Designing an antibody Fv against the acetyltransferase WcaF

The binder covers a surface of strands and loops on WcaF, a putative colanic acid biosynthesis acetyltransferase. The strands present a patch rich in valine and isoleucine, while the loops carry several acidic side chains alongside a leucine, a proline and a tryptophan. All structures and binding effects described here are computed, not measured.

Target sequence: MREEKTYFEYYDNIPYRDKLIRYFWFIIYIFLYRPFTMPIFNFWRITLLKIFGAEIGAGSIVHASAYIPAPWNLVLGSVSCIGPQVKLHFGKTVIGSKVTISQRVYLCSASHEISSLNTPFISGIITIEDYVWVAAEAFIMMNVLIGEGAVVGARSAVFKNVEPWTVVGGNPAKFLKHRSINE

Starting design: VH: EVQLVQSGAEVKKPGASVKVSCKASGYTFTRYSIHWVRQAPGQGLEWIGGILPVLGQTYYRRKFQGRVTMTADTSTSTVYMELSSLRSEDTAVYYCARARKPFKLFGPPFDYWGQGTLVTVSS VL: DVQVTQSPSSLSASVGDRVTITCRSSQSLLTPGGKNKLSWYLHKPGKAPQLLIYDASKRASGVPDRFSGSGSGTDFTLTISSLQPEDFATYYCLQSYSFDPTFGQGTKVEIK

A model of the two together, with the target as the first chain:
Amino acid sequence: MREEKTYFEYYDNIPYRDKLIRYFWFIIYIFLYRPFTMPIFNFWRITLLKIFGAEIGAGSIVHASAYIPAPWNLVLGSVSCIGPQVKLHFGKTVIGSKVTISQRVYLCSASHEISSLNTPFISGIITIEDYVWVAAEAFIMMNVLIGEGAVVGARSAVFKNVEPWTVVGGNPAKFLKHRSINE
Amino acid sequence: EVQLVQSGAEVKKPGASVKVSCKASGYTFTRYSIHWVRQAPGQGLEWIGGILPVLGQTYYRRKFQGRVTMTADTSTSTVYMELSSLRSEDTAVYYCARARKPFKLFGPPFDYWGQGTLVTVSS
Amino acid sequence: DVQVTQSPSSLSASVGDRVTITCRSSQSLLTPGGKNKLSWYLHKPGKAPQLLIYDASKRASGVPDRFSGSGSGTDFTLTISSLQPEDFATYYCLQSYSFDPTFGQGTKVEIK
Repeated sequence: MREEKTYFEYYDNIPYRDKLIRYFWFIIYIFLYRPFTMPIFNFWRITLLKIFGAEIGAGSIVHASAYIPAPWNLVLGSVSCIGPQVKLHFGKTVIGSKVTISQRVYLCSASHEISSLNTPFISGIITIEDYVWVAAEAFIMMNVLIGEGAVVGARSAVFKNVEPWTVVGGNPAKFLKHRSINE
Repeated sequence: EVQLVQSGAEVKKPGASVKVSCKASGYTFTRYSIHWVRQAPGQGLEWIGGILPVLGQTYYRRKFQGRVTMTADTSTSTVYMELSSLRSEDTAVYYCARARKPFKLFGPPFDYWGQGTLVTVSS
Repeated sequence: DVQVTQSPSSLSASVGDRVTITCRSSQSLLTPGGKNKLSWYLHKPGKAPQLLIYDASKRASGVPDRFSGSGSGTDFTLTISSLQPEDFATYYCLQSYSFDPTFGQGTKVEIK
């Protein structure tokens, strides 16, 4: 039988150094990243992310309203787009080239451990390969690999790997069809 | 030029673990995934898994899930593959190989290969 | 699971011969983007494997013109137009369309 009277604070297993780095970047993000909304400032936004450890290829766009809490955990290829109000988490995110991440997508690269009653913070990796389109308001869970050319339908919740050149949708996301290209 | 240099041959008993190294040079180590392929005596090539060192992502063939661990040390430009709970059928030459394109975890085709490391599992 | 099968399993040939090796996949390897996810490798005992052909038909850097790849979808061919002494080896195809890349069983090319 558990003692109810011993619980005065929520369990937090995040190292102090990581909290400091996150807070410092958050201040920079609020004052030097978010206000620079015009498309001509895309170079500035990307430069700032790179200074804080992101790797970003040529020709990519990262919207000012995207929430990027840990640039040092971001890799973004060339000619890719992170759209408006996209939310990244503190875990690792690798996005390839010619990828479109549409508005309000949530890349949930961190969570809590289900098998412990203290629910400690855990971080994982989301990998999105080349030519993927993640449609508006989709949710992608940590440790998911989205294969080359896949499409994640709007408002879909993805908990498992998505095969290359397939379209998935729903909550939980399921295979819908193979992707077709008219060129 | 691009080179992948592997650690030397190993002899192990069943149930043990082996850790094979692959030291990369001649390119930006963090940006290209390194994969492992093995060949048992008298058999063909078998892909095991890969690692993309920039953020340490791994992807393993299901057959090896739970027995294989791949890590990268960016300070030495070295990838390690550890295979545990060894069986006699794990006797093989193990090759590391670099993906042709950068920033792809799923890396085939493989353009540069290590020299191979013989791992022998015997009582 | 995508499986690839090579034919023949072995062959004997002389220097100067034209050699043809086939690789058949259990499903199409042609992506909607127009690329065939098949590659060919050369492997000699005691040596590292060597990439010859990628995307079914593109020669890798430094690979001689005598090596060529063809085919699309499920049926692929590696051709060596005039076999050289250094070409006696085992050849493998590799499909990489799925997340579980699989090699063919290999084709051994031996001196006649």

Numbering is sequential along each chain and follows no antibody scheme. Binder residues are marked heavy or light, and unmarked residues belong to the target. Each step is compared with the baseline, the best design so far.

1. The first step combines heavy L55Y, F103R and L105Y with light T31R. Heavy Leu55 lies against Asn73, Val75, Lys92 and Val94, and heavy Phe103 against Glu55 and Val75. Heavy Leu105 makes a backbone hydrogen bond to Glu129, and light Thr31 meets Trp165. The predicted effect on binding is unfavorable, so the baseline stands. Light Arg31 pairs with Glu148, but the pose shifts, two existing salt bridges break and heavy Arg103 finds no steady partner. These losses, with reduced packing at Val75, probably outweigh the gain.

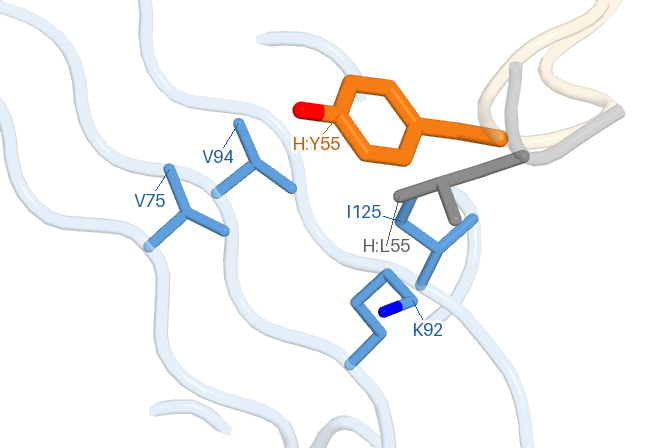
Heavy L55Y near Val75, Lys92, Val94 and Ile125, with the old binder overlaid on the new pose (old side chain gray, new orange, target blue). Only one of the repeated predictions is pictured each time, with dashes for its possible hydrogen bonds; a bond that most other predictions lack is treated as absent in the text.

2. Heavy L55G removes the leucine side chain from the strand patch, and light P32V replaces a proline touching Trp165, Arg179 and Ile181. Here the swaps sharply lower predicted binding. Heavy Gly55 only grazes Ile125 and Asn143, heavy Val54 leaves Val75, and light Val32 misses Arg179. Lost hydrophobic burial on the strands is a likely cause, although neither swap is tested alone.

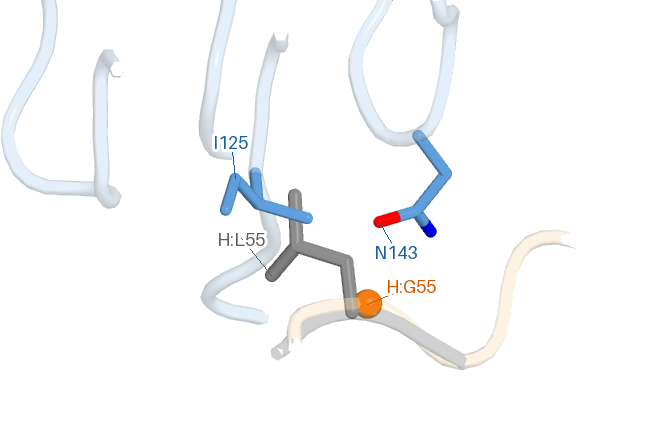
Heavy L55G beside Ile125 and Asn143, with the old binder overlaid on the new pose.

3. Heavy Q57I and L105H accompany light G33A and F99Y. Heavy Gln57 touches Val94 and Ile125 and hydrogen-bonds to Thr127, while heavy Leu105 bonds to Glu129. Light Gly33 grazes Trp165, and light Phe99 rests on Leu145, Gly147, Val162, Glu163 and Pro164. Modelled binding, given these swaps, drops. Heavy His105 bonds to Asp130 and light Tyr99 to Glu129, but the Thr127 bond, the Val162 contact and the salt bridge from heavy Lys104 to Glu148 disappear. The new hydrogen bonds apparently fail to compensate.

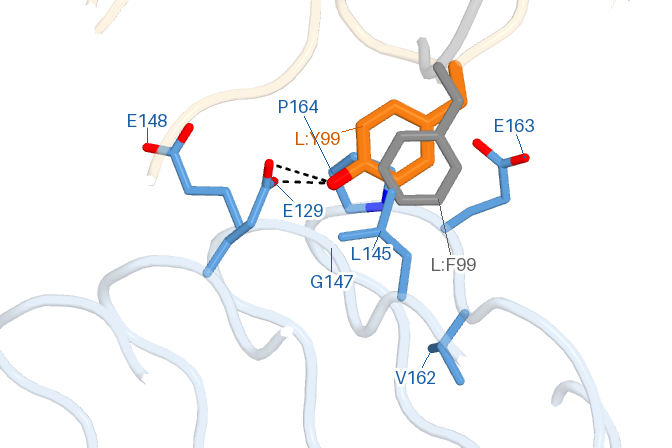
Light F99Y among Glu129, Leu145, Val162, Glu163 and Pro164.

4. This step makes heavy T30N, G56M and Q57W with light P32T. Heavy Thr30 and Gly56 brush Glu55 and Ile125 respectively, heavy Gln57 bonds to Thr127, and light Pro32 sits against Trp165. The computed effect is strongly unfavorable. The binder cannot be placed reliably, so no contacts explain the result.

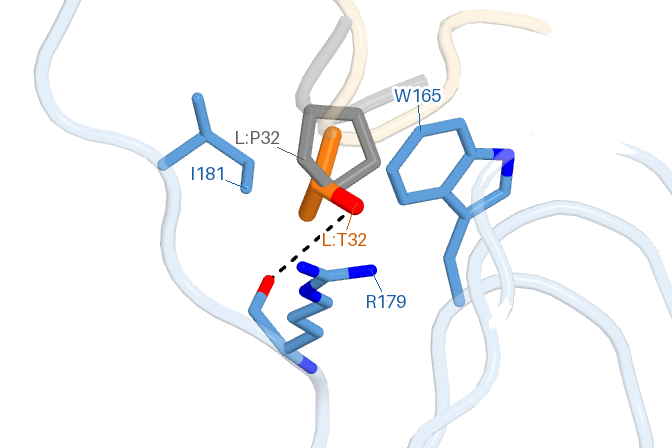
Light P32T with Trp165, Arg179 and Ile181.

5. Heavy Q57R, F103L, K104R and L105D alter, in order, the residues that meet Thr127, cover Val75, form salt bridges with Asp130 and Glu148, and bond to Glu129. Here the swaps greatly lower expected binding. Again no dependable pose emerges. An aspartate near the acidic loop might be repelled, but that remains conjecture.

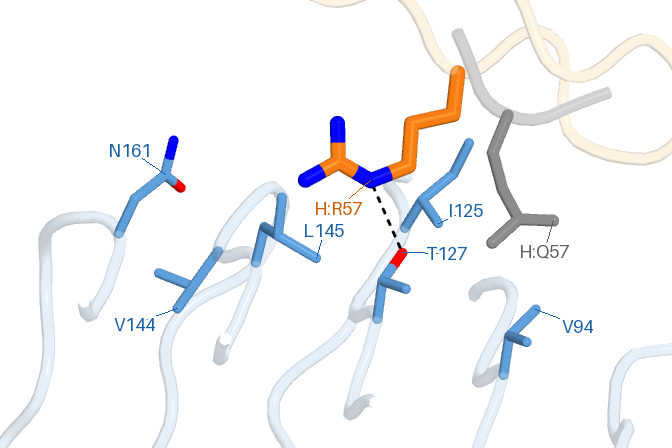
Heavy Q57R with Val94, Ile125, Thr127 and Leu145.

6. Heavy L55I, F103P and L105I, with light T31N, revisit the residues of step 1, which touch the strand patch, Glu55, Glu129 and Trp165. Predicted binding falls steeply. In a shifted pose, heavy Ile55 reaches only Ile125, heavy Pro103 merely brushes Val94, and light Lys37 loses its salt bridge to Glu148. Hydrophobicity alone seems insufficient on the strands, where shape probably matters too.

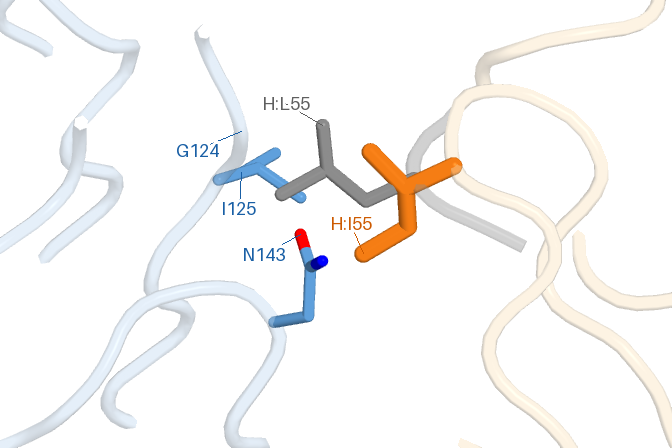
Heavy L55I near Gly124, Ile125 and Asn143, with the old binder overlaid on the new pose.

7. Heavy Q57F replaces the glutamine bonded to Thr127, and heavy F103M the ring against Glu55 and Val75. The modelled effect is strongly unfavorable. Heavy Phe57 touches Ile125 and Leu145 but offers no side-chain hydrogen bond, heavy Met103 keeps only Val75, and heavy Val54 loses its hold there. Both the missing polar anchor and the thinner packing may contribute.

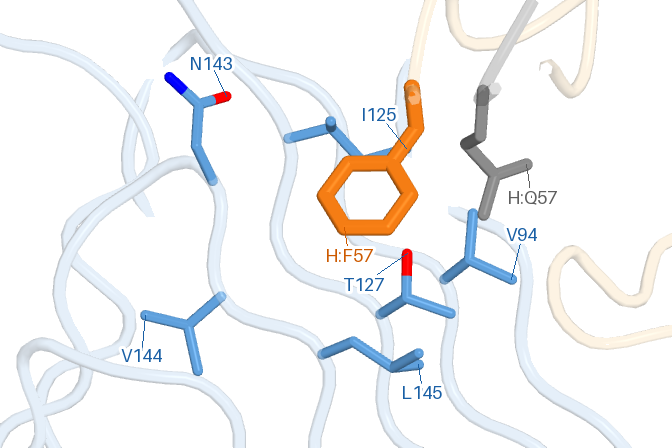
Heavy Q57F among Val94, Ile125, Thr127 and Leu145.

8. Heavy L55F and Q57R change the leucine on the strand patch and the glutamine bonded to Thr127. Here the swaps raise predicted binding, and both enter the baseline. Heavy Phe55 keeps the leucine's packing partners and adds Ile125. Heavy Arg57 lies along Ile125 and bonds to the Asn143 backbone, while heavy Leu105 gains Leu145. The ring plausibly covers the patch more fully as arginine supplies a polar anchor. Heavy Q57R also appears in step 5, so its companions evidently matter.

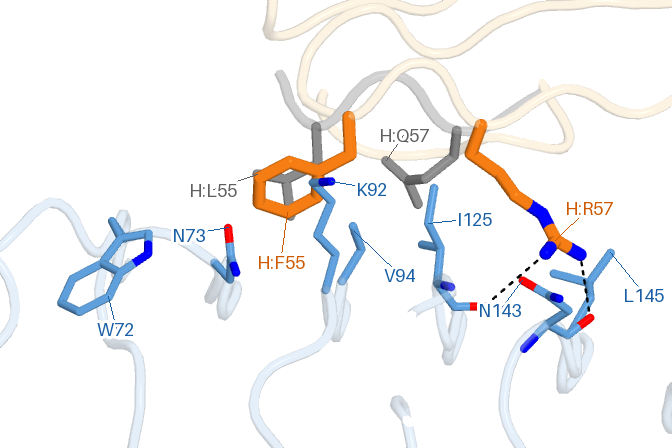
Heavy L55F and Q57R with Asn73, Lys92, Val94, Ile125 and Asn143.

9. Heavy F55Y and R57M alter that pair on the strands and Asn143, together with light K58T, at a residue without steady contact, and light F99L, at the ring between Leu145 and Pro164. Computed binding, given these swaps, drops. Heavy Tyr55 bonds to the backbone of Trp72, Asn73 and Leu74 but loses Ile125. Heavy Met57 lacks the Asn143 bond, and light Leu99 misses Gly147 and Val162. The added hydrogen bonds probably do not repay these losses.

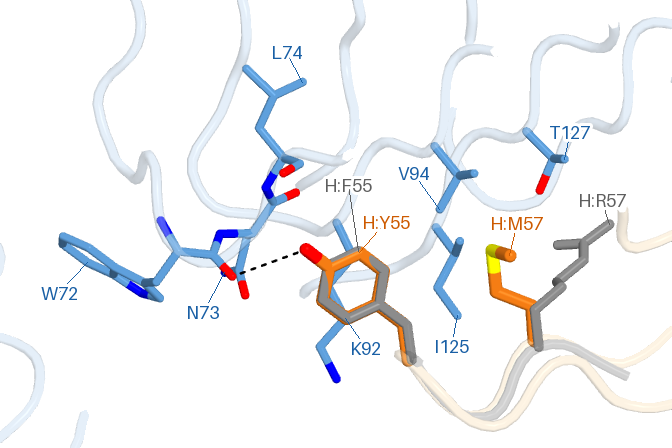
Heavy F55Y and R57M near Trp72, Asn73, Leu74, Val94 and Ile125.

10. Heavy S33A, K101R and K104G come with light G33I. Heavy Ser33 and Lys101 have no steady contacts, heavy Lys104 pairs with Glu148, and light Gly33 skims Trp165 and Ile181. The predicted effect is favorable, and all four swaps are carried forward. Light Ile33 settles against Tyr131 and Trp165, heavy Arg101 and Gly104 graze Asp130 and Glu129 respectively, and heavy Phe103 gains Gly77. Covering the aromatic pair may outweigh the lost salt bridge, though no single swap can take the credit.

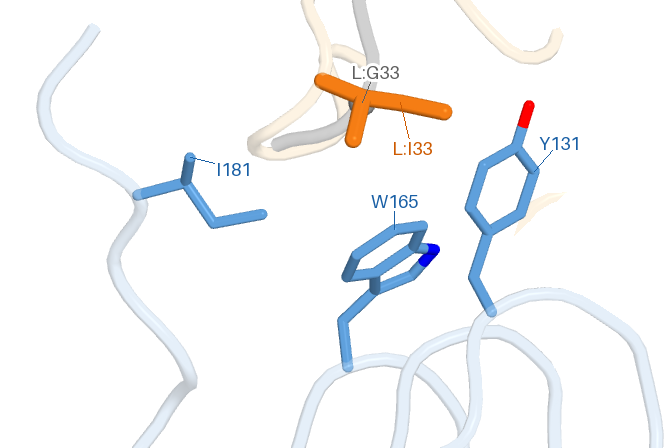
Light G33I with Tyr131, Trp165 and Ile181.

11. Heavy V54H and F55W enlarge the valine on Val75 and the phenylalanine spanning the strand patch. Here the swaps lower modelled binding. Heavy His54 retains Val75, and heavy Trp55 trades Ile125 for Leu74. Heavy Arg57 gains a bond to Thr127, but heavy Tyr59 leaves Leu145 and heavy Phe103 leaves Gly77, suggesting that the extra bulk disturbs neighboring packing.

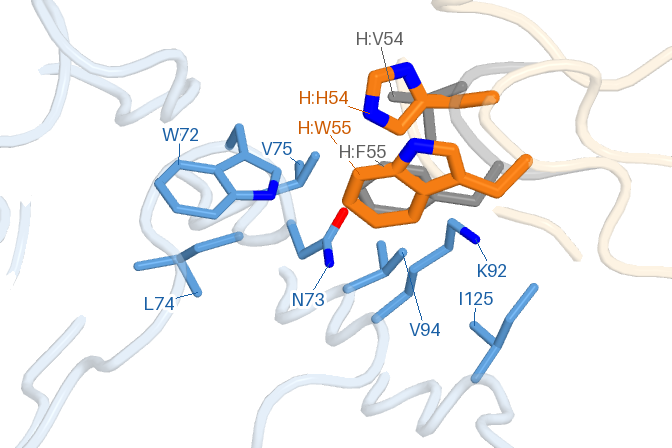
Heavy F55W and V54H near Asn73, Leu74, Val75, Val94 and Ile125.

12. Heavy F55H and G104H replace the phenylalanine on the strands and the glycine grazing Glu129. Expected binding declines. Heavy His104 bonds to Glu129 and the Asp130 backbone, while heavy His55 bonds to Thr127 but gives up Asn73 and Val75. A smaller, polar ring is probably a poorer cover for this largely hydrophobic patch.

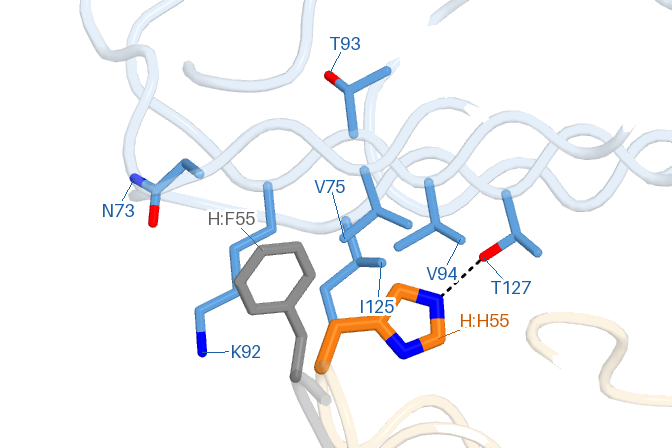
Heavy F55H among Asn73, Val75, Val94, Ile125 and Thr127.

13. Light I33D and F99Y change the isoleucine on Tyr131 and Trp165 and the ring between Leu145 and Pro164. The computed effect is unfavorable. Light Asp33 loses Tyr131 and sits close to Glu148, which likely repels it, and light Tyr97 parts from Trp165. Light Tyr99 bonds to the Glu148 backbone but, as in step 3, loses Val162.

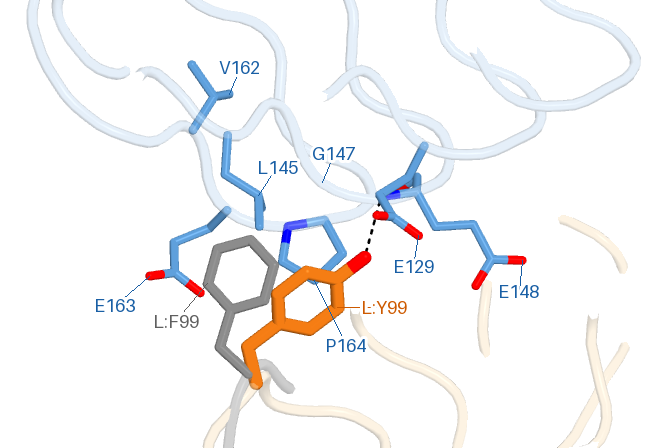
Light F99Y with Glu129, Leu145, Glu148, Val162 and Pro164.

14. Heavy L52F enlarges a leucine touching Val94, and light F99L replaces the ring on Leu145, Gly147 and Val162 through Pro164. Here the swaps reduce predicted binding. Heavy Phe52 gains no partner, heavy Phe103 loses Glu55, and light Leu99 again misses Gly147 and Val162. Leucine may be too small to fill the light-chain site.

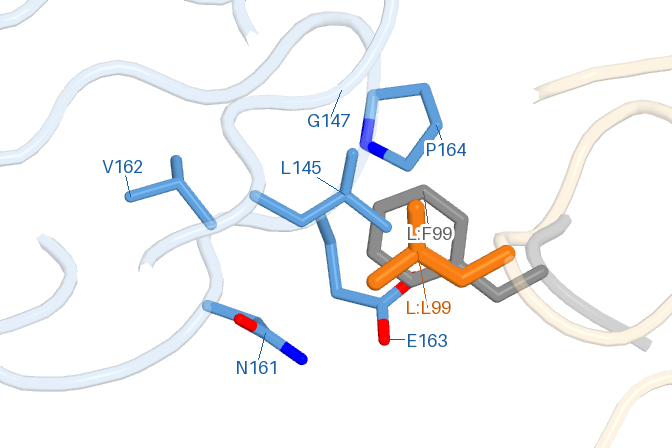
Light F99L among Leu145, Gly147, Val162, Glu163 and Pro164.

15. Heavy R57M and R101S join light K37R and S96T. In this baseline heavy Arg57 bonds to the backbones of Ile125 and Asn143, heavy Arg101 brushes Asp130, light Lys37 pairs with Glu148, and light Ser96 has no steady contact. Modelled binding, given these swaps, drops. Light Arg37 preserves the salt bridge, but heavy Met57 only leans on Ile125, and neither heavy Ser101 nor light Thr96 engages the target. The missing hydrogen bonds are a plausible cause.

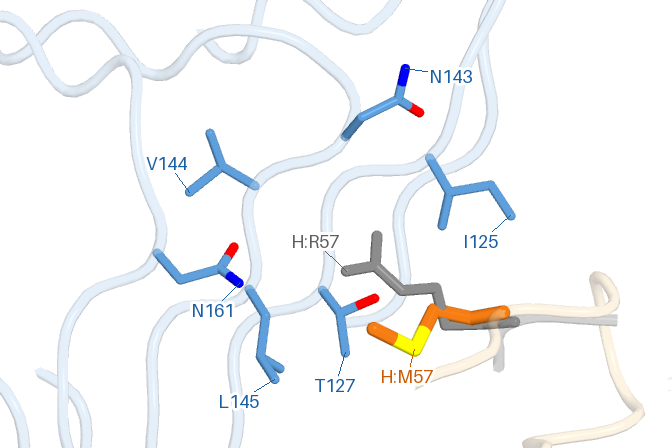
Heavy R57M near Ile125, Thr127, Asn143 and Leu145.

The best design is the baseline from step 10, carrying heavy S33A, L55F, Q57R, K101R and K104G with light G33I. It is predicted to bind far better than the starting design, and its interface is modelled with confidence.

Final design: VH: EVQLVQSGAEVKKPGASVKVSCKASGYTFTRYAIHWVRQAPGQGLEWIGGILPVFGRTYYRRKFQGRVTMTADTSTSTVYMELSSLRSEDTAVYYCARARRPFGLFGPPFDYWGQGTLVTVSS VL: DVQVTQSPSSLSASVGDRVTITCRSSQSLLTPIGKNKLSWYLHKPGKAPQLLIYDASKRASGVPDRFSGSGSGTDFTLTISSLQPEDFATYYCLQSYSFDPTFGQGTKVEIK

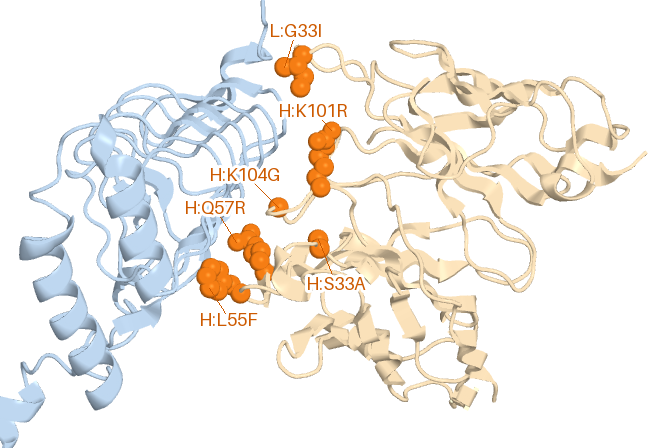
The final complex, with the target pale blue, the binder pale orange and side chains that differ from the start as orange spheres.

On the strands of WcaF, the predictions favor phenylalanine at heavy 55, supported by heavy Leu52, Val54 and Phe103, and an arginine at heavy 57 that both packs and hydrogen-bonds to the target backbone. On the loops they favor phenylalanine at light 99 and a hydrophobic side chain such as isoleucine at light 33, against Tyr131 and Trp165. Salt bridges from heavy Arg31 to Glu55 and light Lys37 to Glu148 remain in the best design, whereas the one from heavy 104 appears dispensable.

Because the swaps always come in groups, these preferences are inferences. The predictions argue against small, beta-branched, polar or oversized residues at heavy 55, hydrophobic replacements at heavy 57, loss of the ring at heavy 103, an acid at light 33, and tyrosine or leucine at light 99. They generally favor keeping hydrophobic coverage over trading it for extra hydrogen bonds.